# Binder Swaps Against Phosphopantetheine Adenylyltransferase

The target is phosphopantetheine adenylyltransferase from Nitratidesulfovibrio vulgaris.

Target sequence: MDDERGKLAVYPGTFDPLTMGHVSLIRRGRQIFDRVIVAVAMDTPKTPLFSLDERVRMAEEVFADHEGITVEPFSGLLVDYAERRGANVILRGLRAVSDFEYEFQLALMNRKLKRHVQTVFLMTDYQWLYISSTIIKAAASLGGDIKGLVPDNVYRRLREKYGYPYPLNPGLALSTEADEDLPPSL

Starting binder, the first reference: MSKEELKKLLKLFVEYSIKYGVEEMTLIIPKDKIEVYVKDGKFYINSEDLKEFVEDEVEKTKEKLK

Backbone model:
């Protein structure tokens, strides 16, 4: 374990979108490993809210001033990608004890596919324990206040996707107040 | 993390690692400054307070799987 910490770790996800929970874990990972690749999955089981290019760009913007953190898209098996990048570590976040069995089984499958790749689990910081892209999207789609739960650039992009700042009263629009959250169903 | 949630997570890590014959895996809990790992069938933890608990769980799990 200690010999791997001075090396390259891959942190995979769809990041649709990137959340402060993701940012917190990636920064924690960078404190442990010399380099962390934020690997944005091209292959997703459902159509994402944001395109691959949008997801990559938003993550790149967040980590632009973070030395040792880079962002790349990937396709195919995660372990094949990790091997091609010379990464011996897949970094996975755990949000709750209830997620452990699922994540453990995924890690075992990855190890069976590629013996040289190990998984390091990072438990999520308590303040971000209940934050996920799915929950964030659900709240944002209903006009909920998600500011601070995602990076600022992601916040703006979510508002754009869901029709915010779709004017509450287009004929009475006020300059700065036109950015107020609005339920999609006006 | 509550003490009980932490112990439950450590128990699961031990049980699954032994059950599936895991050669190497690491769990890090940054807020609590806990690191536990298995390597070559042996378990290590960086907490003296939790060392006995982990050792006890290893023994219990090996007995259950005989």
């Amino acid at each position: 374990m200690d010999d791997e910490r001075g090396k390259l770790a891959v942190y995979p996800g769809t990041f649709d979108p990137l959340t402060m929970g993701h940012v917190s874990l990636i920064r924690r990972g960078r404190q442990i490993f010399d380099r962390v690749i934020v690997a944005v999955a091209m292959d997703t089981p459902k159509t994402p809210l944001f395109s691959l290019d949008e997801r990559v760009r938003m993550a790149e913007e967040v980590f632009a001033d973070h030395e040792g953190i880079t962002v790349e898209p990937f396709s195919g098996l995660l372990v094949d990608y990790a091997e091609r990048r010379g990464a011996n570590v897949i970094l996975r976040g755990l949000r709750a004890v209830s997620d452990f069995e699922y994540e453990f089984q995924l890690a075992l499958m990855n190890r069976k596919l590629k013996r040289h790749v190990q998984t390091v689990f990072l438990m999520t910081d308590y303040q971000w324990l209940y934050i996920s892209s799915t929950i964030i999207k659900a709240a944002a789609s209903l006009g909920g206040d998600i500011k601070g739960l995602v990076p600022d650039n992601v916040y703006r992009r979510l508002r754009e996707k869901y029709g915010y700042p779709y004017p509450l009263n287009p004929g009475l629009a006020l300059s700065t107040e036109a950015d107020e959250d609005l339920p999609p169903s006006l | 993390m509550s003490k009980e949630e932490l112990k439950k997570l450590l128990k699961l890590f031990v049980e699954y690692s032994i059950k599936y014959g895991v050669e190497e895996m690491t769990l890090i809990i940054p807020k609590d400054k806990i690191e536990v790992y298995v390597k070559d069938g042996k378990f290590y933890i960086n907490s003296e307070d939790l060392k006995e608990f982990v050792e006890d769980e290893v023994e219990k799990t090996k007995e259950k799987l005989k």

Every structure here is a model, and every effect is judged from how a structure prediction model rated the interface; nothing was measured.

## 1. Positions 9, 13 and 35

Three swaps were made together: L to V at position 9 and F to L at position 13, both in the binder's helix 1, and E to D at position 35 in strand 2. In the reference, L9 rested against the target's F100, F13 lay against F100 and F104, and E35 formed a salt bridge with R5.

Once these swaps were made, the predicted interaction with the target was undermined, so the reference stayed as it was. V9 reached M123 as well as F100, L13 kept only F104, and D35 kept its salt bridge. Losing an aromatic ring beside two target phenylalanines may have hurt, but the trial cannot separate the three swaps.

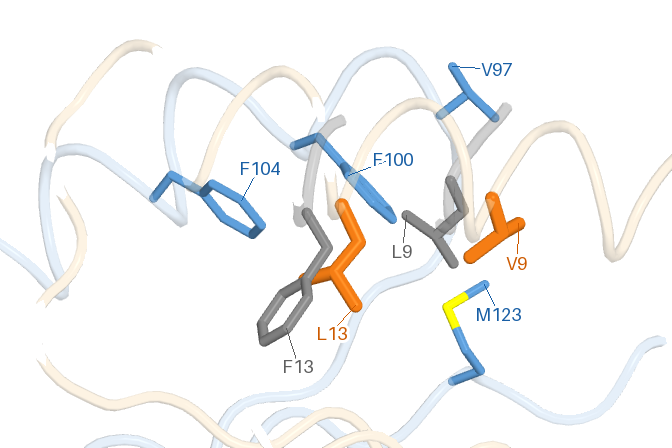
L to V at position 9 and F to L at position 13, with the old side chains in gray, the new ones in orange and the target's V97, F100, F104 and M123 in blue. Each close-up shows one of several predicted models, with close polar atoms joined by dashes; some don't hold up in repeat predictions, and the text doesn't count them.

## 2. Position 30

The swap was P to M at position 30, in a binder loop. P30 sat against the target's R28 and M123.

Against the target, this swap made for an essentially unchanged binder, as predicted, and P30 was retained. M30 still touched R28 but exchanged M123 for I32. One greasy contact probably made up for the other.

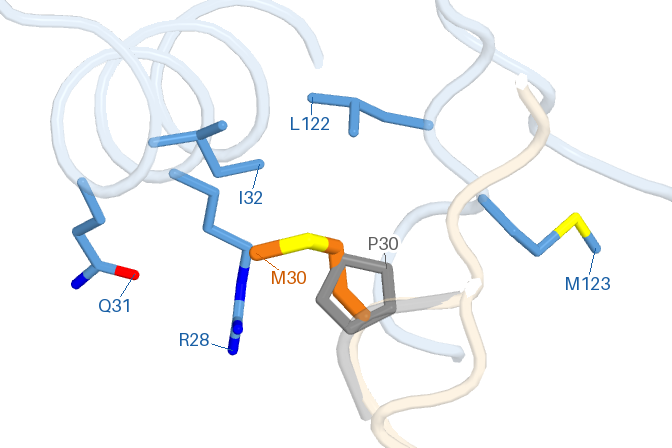
P to M at position 30, near the target's R28, Q31, I32, L122 and M123.

## 3. Positions 17, 20 and 25

This trial combined S to L at position 17 and Y to H at position 20, both in helix 1, with M to A at position 25 in strand 1. S17 made only faint contact with the target's F104. Y20 lay against F104 and L108, and M25 against F104 and F121.

The complex between the target and this triple variant was predicted to bind far less tightly than the reference, which was kept. The model did not place the new side chains with confidence, so their contacts cannot be compared. Less greasy surface at positions 20 and 25 is a plausible cause, though no single swap can be blamed.

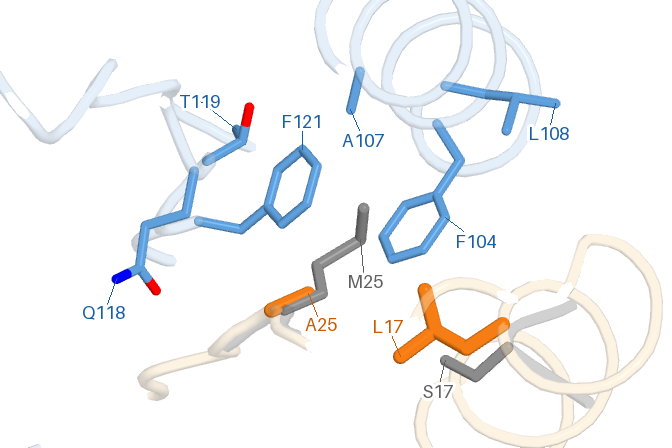
M to A at position 25 and S to L at position 17, with the target's F104, A107, L108, Q118, T119 and F121.

## 4. Position 28

The swap was I to F at position 28, in strand 1. I28 touched the target's I32, V120 and L122, and its backbone hydrogen-bonded with the backbones of F121 and M123.

Computed for I to F at position 28: weaker binding to the target. The reference did not change. F28 kept every one of those contacts, so the list of contacts does not explain the loss. The larger ring may simply have fitted less comfortably.

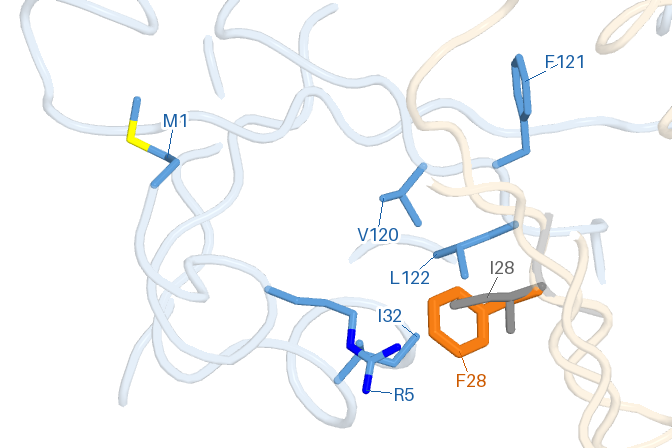
I to F at position 28, with the target's M1, R5, I32, V120, F121 and L122.

## 5. Position 24

The swap was E to N at position 24, in strand 1. E24 formed a salt bridge with the target's R111 and rested against Q118.

Under this swap, predicted affinity for the target went up, and N24 was carried forward into the reference. Yet N24 had only a slight contact with Q118, and the salt bridge was gone. The contacts do not explain the gain; they show only that this charge pair was not needed for a good prediction.

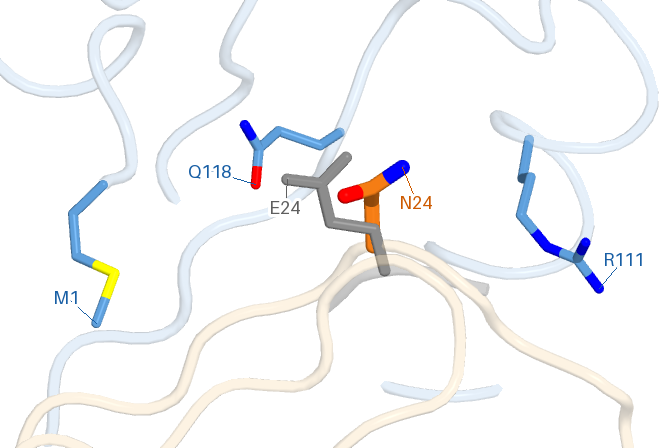
E to N at position 24, with the target's M1, R111 and Q118.

## 6. Position 17

The swap was S to W at position 17, in helix 1. S17 was a small side chain with only a faint contact to the target's F104.

Once W was in place, the predicted interaction with the target was severely undermined, and S17 was kept. W17 found no lasting contact of its own, and the neighboring Y16 lost its hydrogen bond to the target's E101, even as N24 gained contacts. The bulky ring probably disturbed its surroundings without earning a place at the interface.

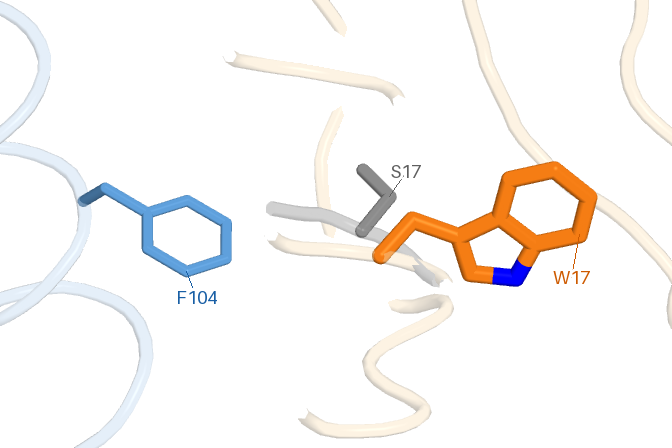
S to W at position 17, near the target's F104.

## 7. Position 1

The swap was M to Y at position 1, in the loop that begins the binder. In the reference, M1 lightly touched the target's V97 and M123.

Against the target, this swap made for a much worse binder by prediction, so M1 remained. Y1 lay against M123, and its side chain hydrogen-bonded to the backbone of T124. On paper that is a gain in contacts, so they do not explain the result.

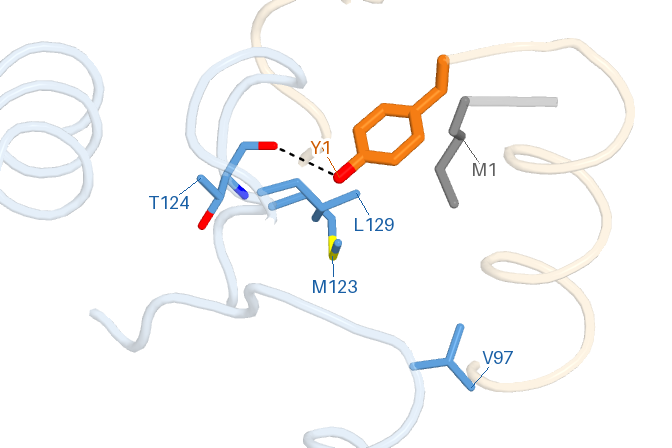
M to Y at position 1, with the target's V97, M123, T124 and L129.

## 8. Position 39

The swap was K to E at position 39, in strand 2. K39 came only marginally near the target's D2.

The complex between the target and this variant was predicted to bind about as tightly as the reference, which kept K39. E39 made an equally marginal contact, now with the target's M1. With so little touching the target, even a reversal of charge probably had little to act on.

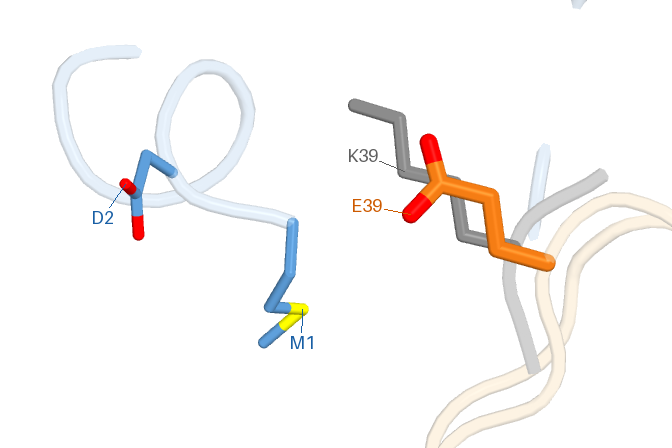
K to E at position 39, near the target's M1 and D2.

## 9. Positions 20, 35 and 39

Three swaps came together: Y to H at position 20 in helix 1, with E to L at position 35 and K to R at position 39, both in strand 2. In the reference, Y20 rested against the target's L108, E35 formed a salt bridge with R5, and K39 had its marginal contact with D2.

Computed for this combination: weaker binding to the target. None of the three was adopted. H20 still met L108, while L35 and R39 had no steady contact. Losing the charged partner for R5 may have contributed, but the swaps were not tested apart.

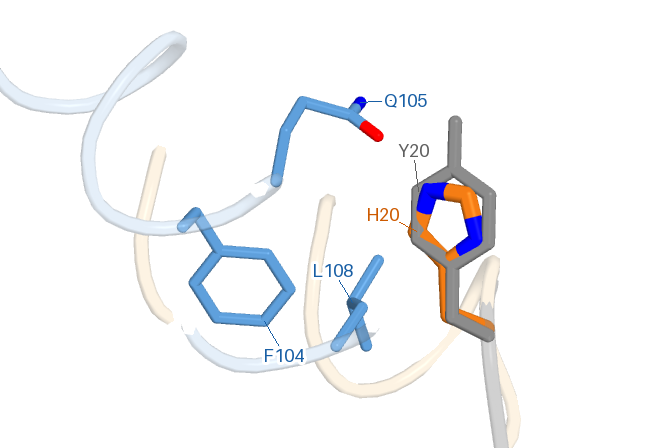
Y to H at position 20, with the target's F104, Q105 and L108.

## 10. Position 13

The swap was F to N at position 13, in helix 1. F13 lay against the target's F100.

Under this swap, predicted affinity for the target went down sharply, and F13 stayed. N13 still touched F100, but the binder's M25 lost its contact with A107. A small polar side chain is probably a poor replacement for an aromatic one beside F100.

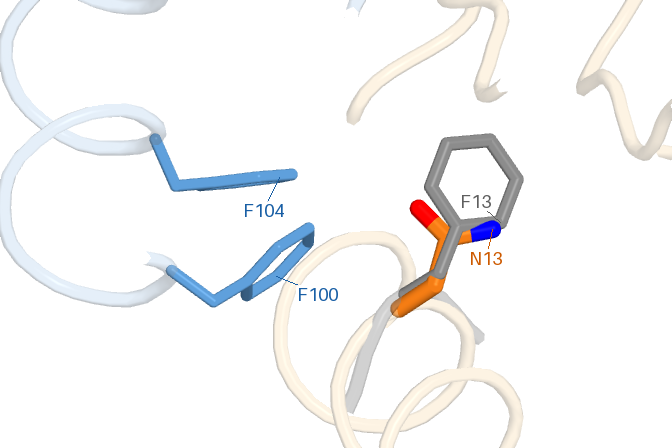
F to N at position 13, with the target's F100 and F104.

## 11. Position 16

The swap was Y to F at position 16, in helix 1. Y16 touched the target's F100, E101 and F104, and also hydrogen-bonded to E101.

Once F was in place, the predicted interaction with the target was badly undermined, and Y16 was kept. F16 held the same three neighbors but lost the hydrogen bond. The likely reason is that E101, a charged residue, was left without a polar partner.

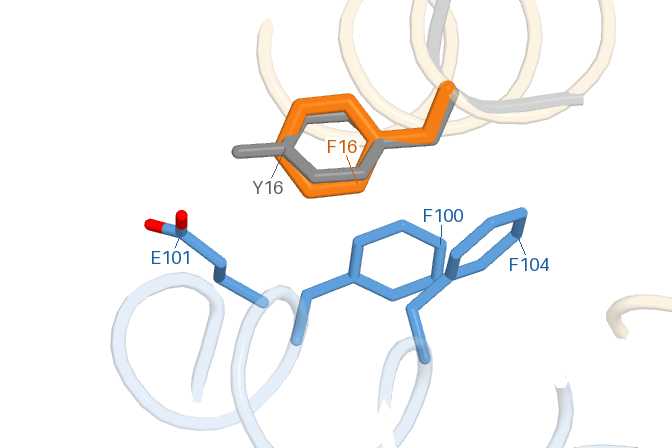
Y to F at position 16, with the target's F100, E101 and F104.

## 12. Position 12

The swap was L to Y at position 12, in helix 1. L12 rested against the target's F100.

Against the target, this swap made for a worse binder by prediction, and L12 was retained. Y12 touched V97 as well as F100, while M25 lost A107. More contact did not help here; the larger, more polar side chain may have suited this greasy spot less well.

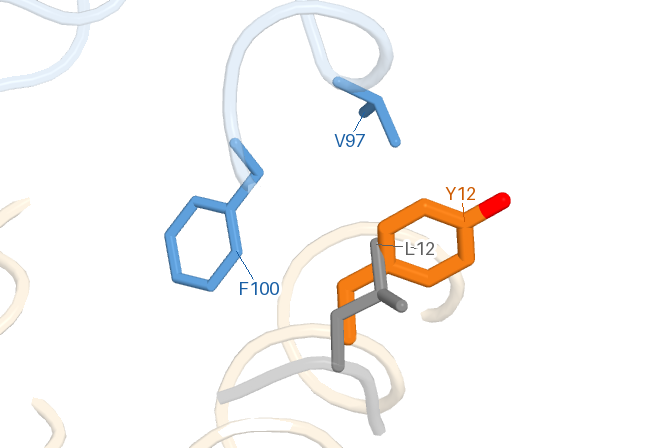
L to Y at position 12, with the target's V97 and F100.

## 13. Position 13 again

The swap was F to A at position 13, where F13 lay against the target's F100.

The complex between the target and this variant was predicted to bind far less tightly than the reference, so F13 stayed once more. A13 still reached F100, and M25 again lost A107. Alanine is greasy but small, so the loss probably reflects missing bulk.

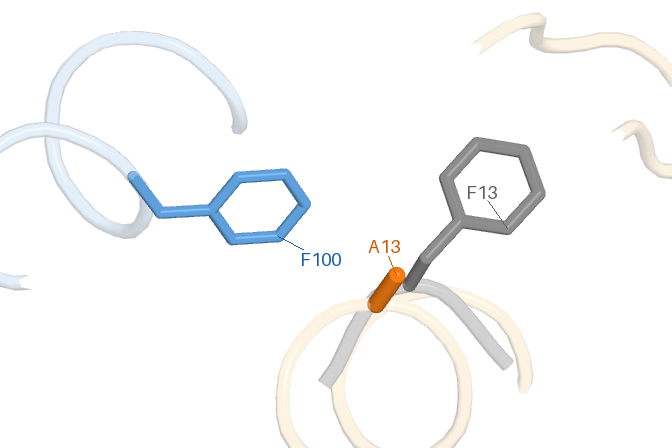
F to A at position 13, beside the target's F100.

## 14. Position 16 again

The swap was Y to R at position 16. Y16 touched the target's F100, E101 and F104 and hydrogen-bonded to E101.

Computed for Y to R at position 16: tighter binding to the target. R16 was carried forward into the reference. It still lay against F100 and F104, and it formed a salt bridge with E101. Pairing a positive charge with that negative one is the likely benefit.

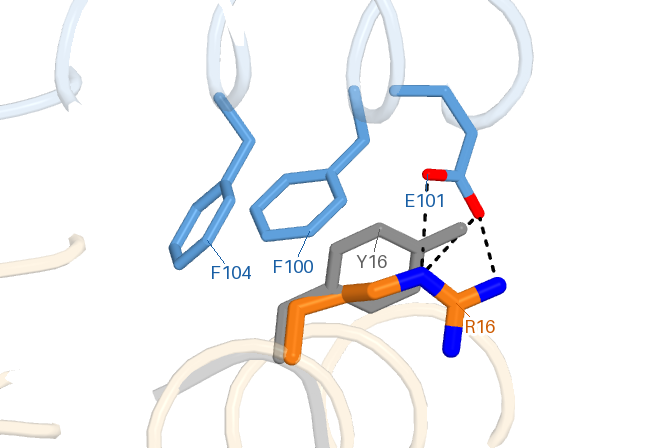
Y to R at position 16, with the target's F100, E101 and F104.

## 15. Positions 10, 31 and 32

Three swaps came together: L to I at position 10 in helix 1, and K to E at position 31 and D to E at position 32, both in a loop. None of the old residues had steady contact with the target.

Under this combination, predicted affinity for the target went up, and all three swaps were carried forward. I10 still touched nothing. E31 met D125 and Y126 and hydrogen-bonded to the backbone of Y126, despite sitting near the like charge of D125. E32 hydrogen-bonded to Y126 and rested against it, and M1 also gained contact there. These new contacts around Y126 may explain the gain, but the trial does not isolate any swap.

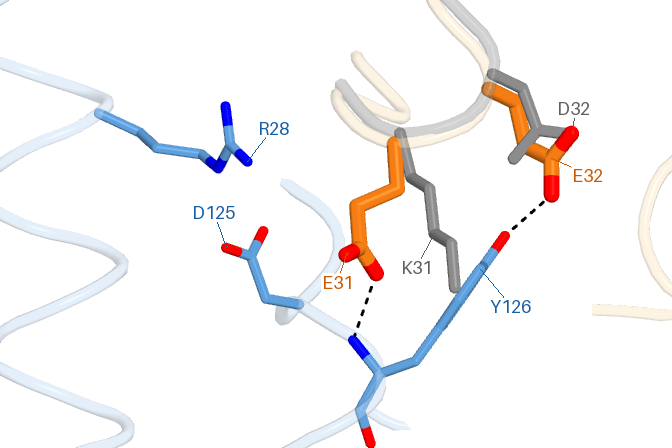
K to E at position 31 and D to E at position 32, with the target's R28, D125 and Y126.

## 16. Positions 13, 27 and 30

Three swaps were combined: F to M at position 13 in helix 1, L to T at position 27 in strand 1, and P to L at position 30 in a loop. F13 lay against the target's F100, L27 lightly touched L94 and F121, and P30 met R28, L122 and M123.

Once these swaps were made, the predicted interaction with the target was severely undermined, and none was adopted. M13 kept F100, T27 kept F121, and L30 kept R28 and L122, but M1 lost its contacts with Y126. Losing the aromatic ring at position 13 may have contributed; the combination leaves the cause open.

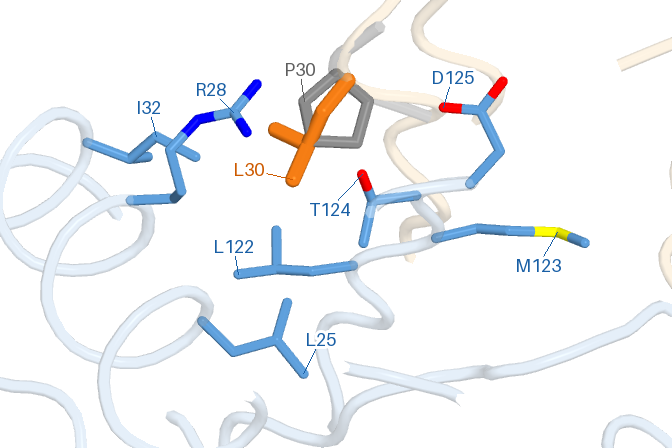
P to L at position 30, with the target's L25, R28, I32, L122, M123, T124 and D125.

## The best design

The reference after trial 15 was the best overall, and was predicted to bind far better than the starting binder. It carries R16, N24, I10, E31 and E32.

Final sequence: MSKEELKKLIKLFVERSIKYGVENMTLIIPEEKIEVYVKDGKFYINSEDLKEFVEDEVEKTKEKLK

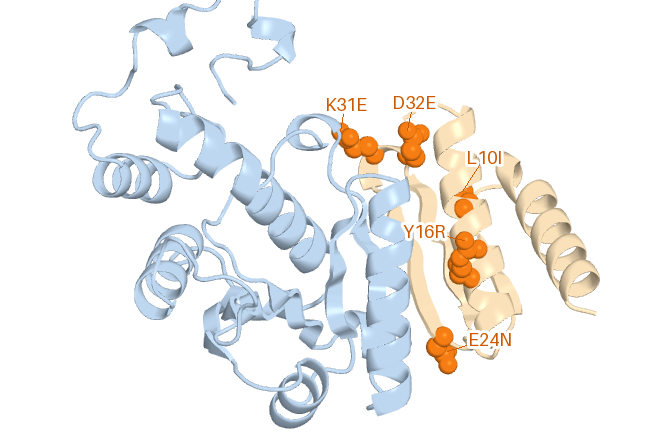
The whole final complex, with the target in pale blue, the binder in pale orange and the side chains that differ from the start as orange spheres.

## What this target wants from a binder

The predictions favor a greasy helix face against the target's F100. Position 13 should stay phenylalanine: asparagine and alanine each cost a great deal alone, and leucine and methionine appeared only in losing combinations. Leucine at position 12 was preferred to tyrosine.

Position 16 needs a partner for E101. Arginine was favored over tyrosine, and tyrosine over phenylalanine, which offers E101 nothing polar. Next to it, position 17 should stay small, since tryptophan was costly.

In strand 1, isoleucine at position 28 was favored over phenylalanine, and asparagine at position 24 over glutamate, for reasons the contacts leave unclear. M1 is also best left alone.

Glutamates at positions 31 and 32 look promising near Y126, though they were tested only together and with a third swap. Keeping E35 opposite R5 seems prudent, but its replacements, like histidine at position 20, were tried only in combinations. Position 39 tolerated a change of charge, and position 30 accepted methionine.

What to avoid is bulk where there is no room for it, small or polar side chains facing F100, and the assumption that more contacts mean a better prediction.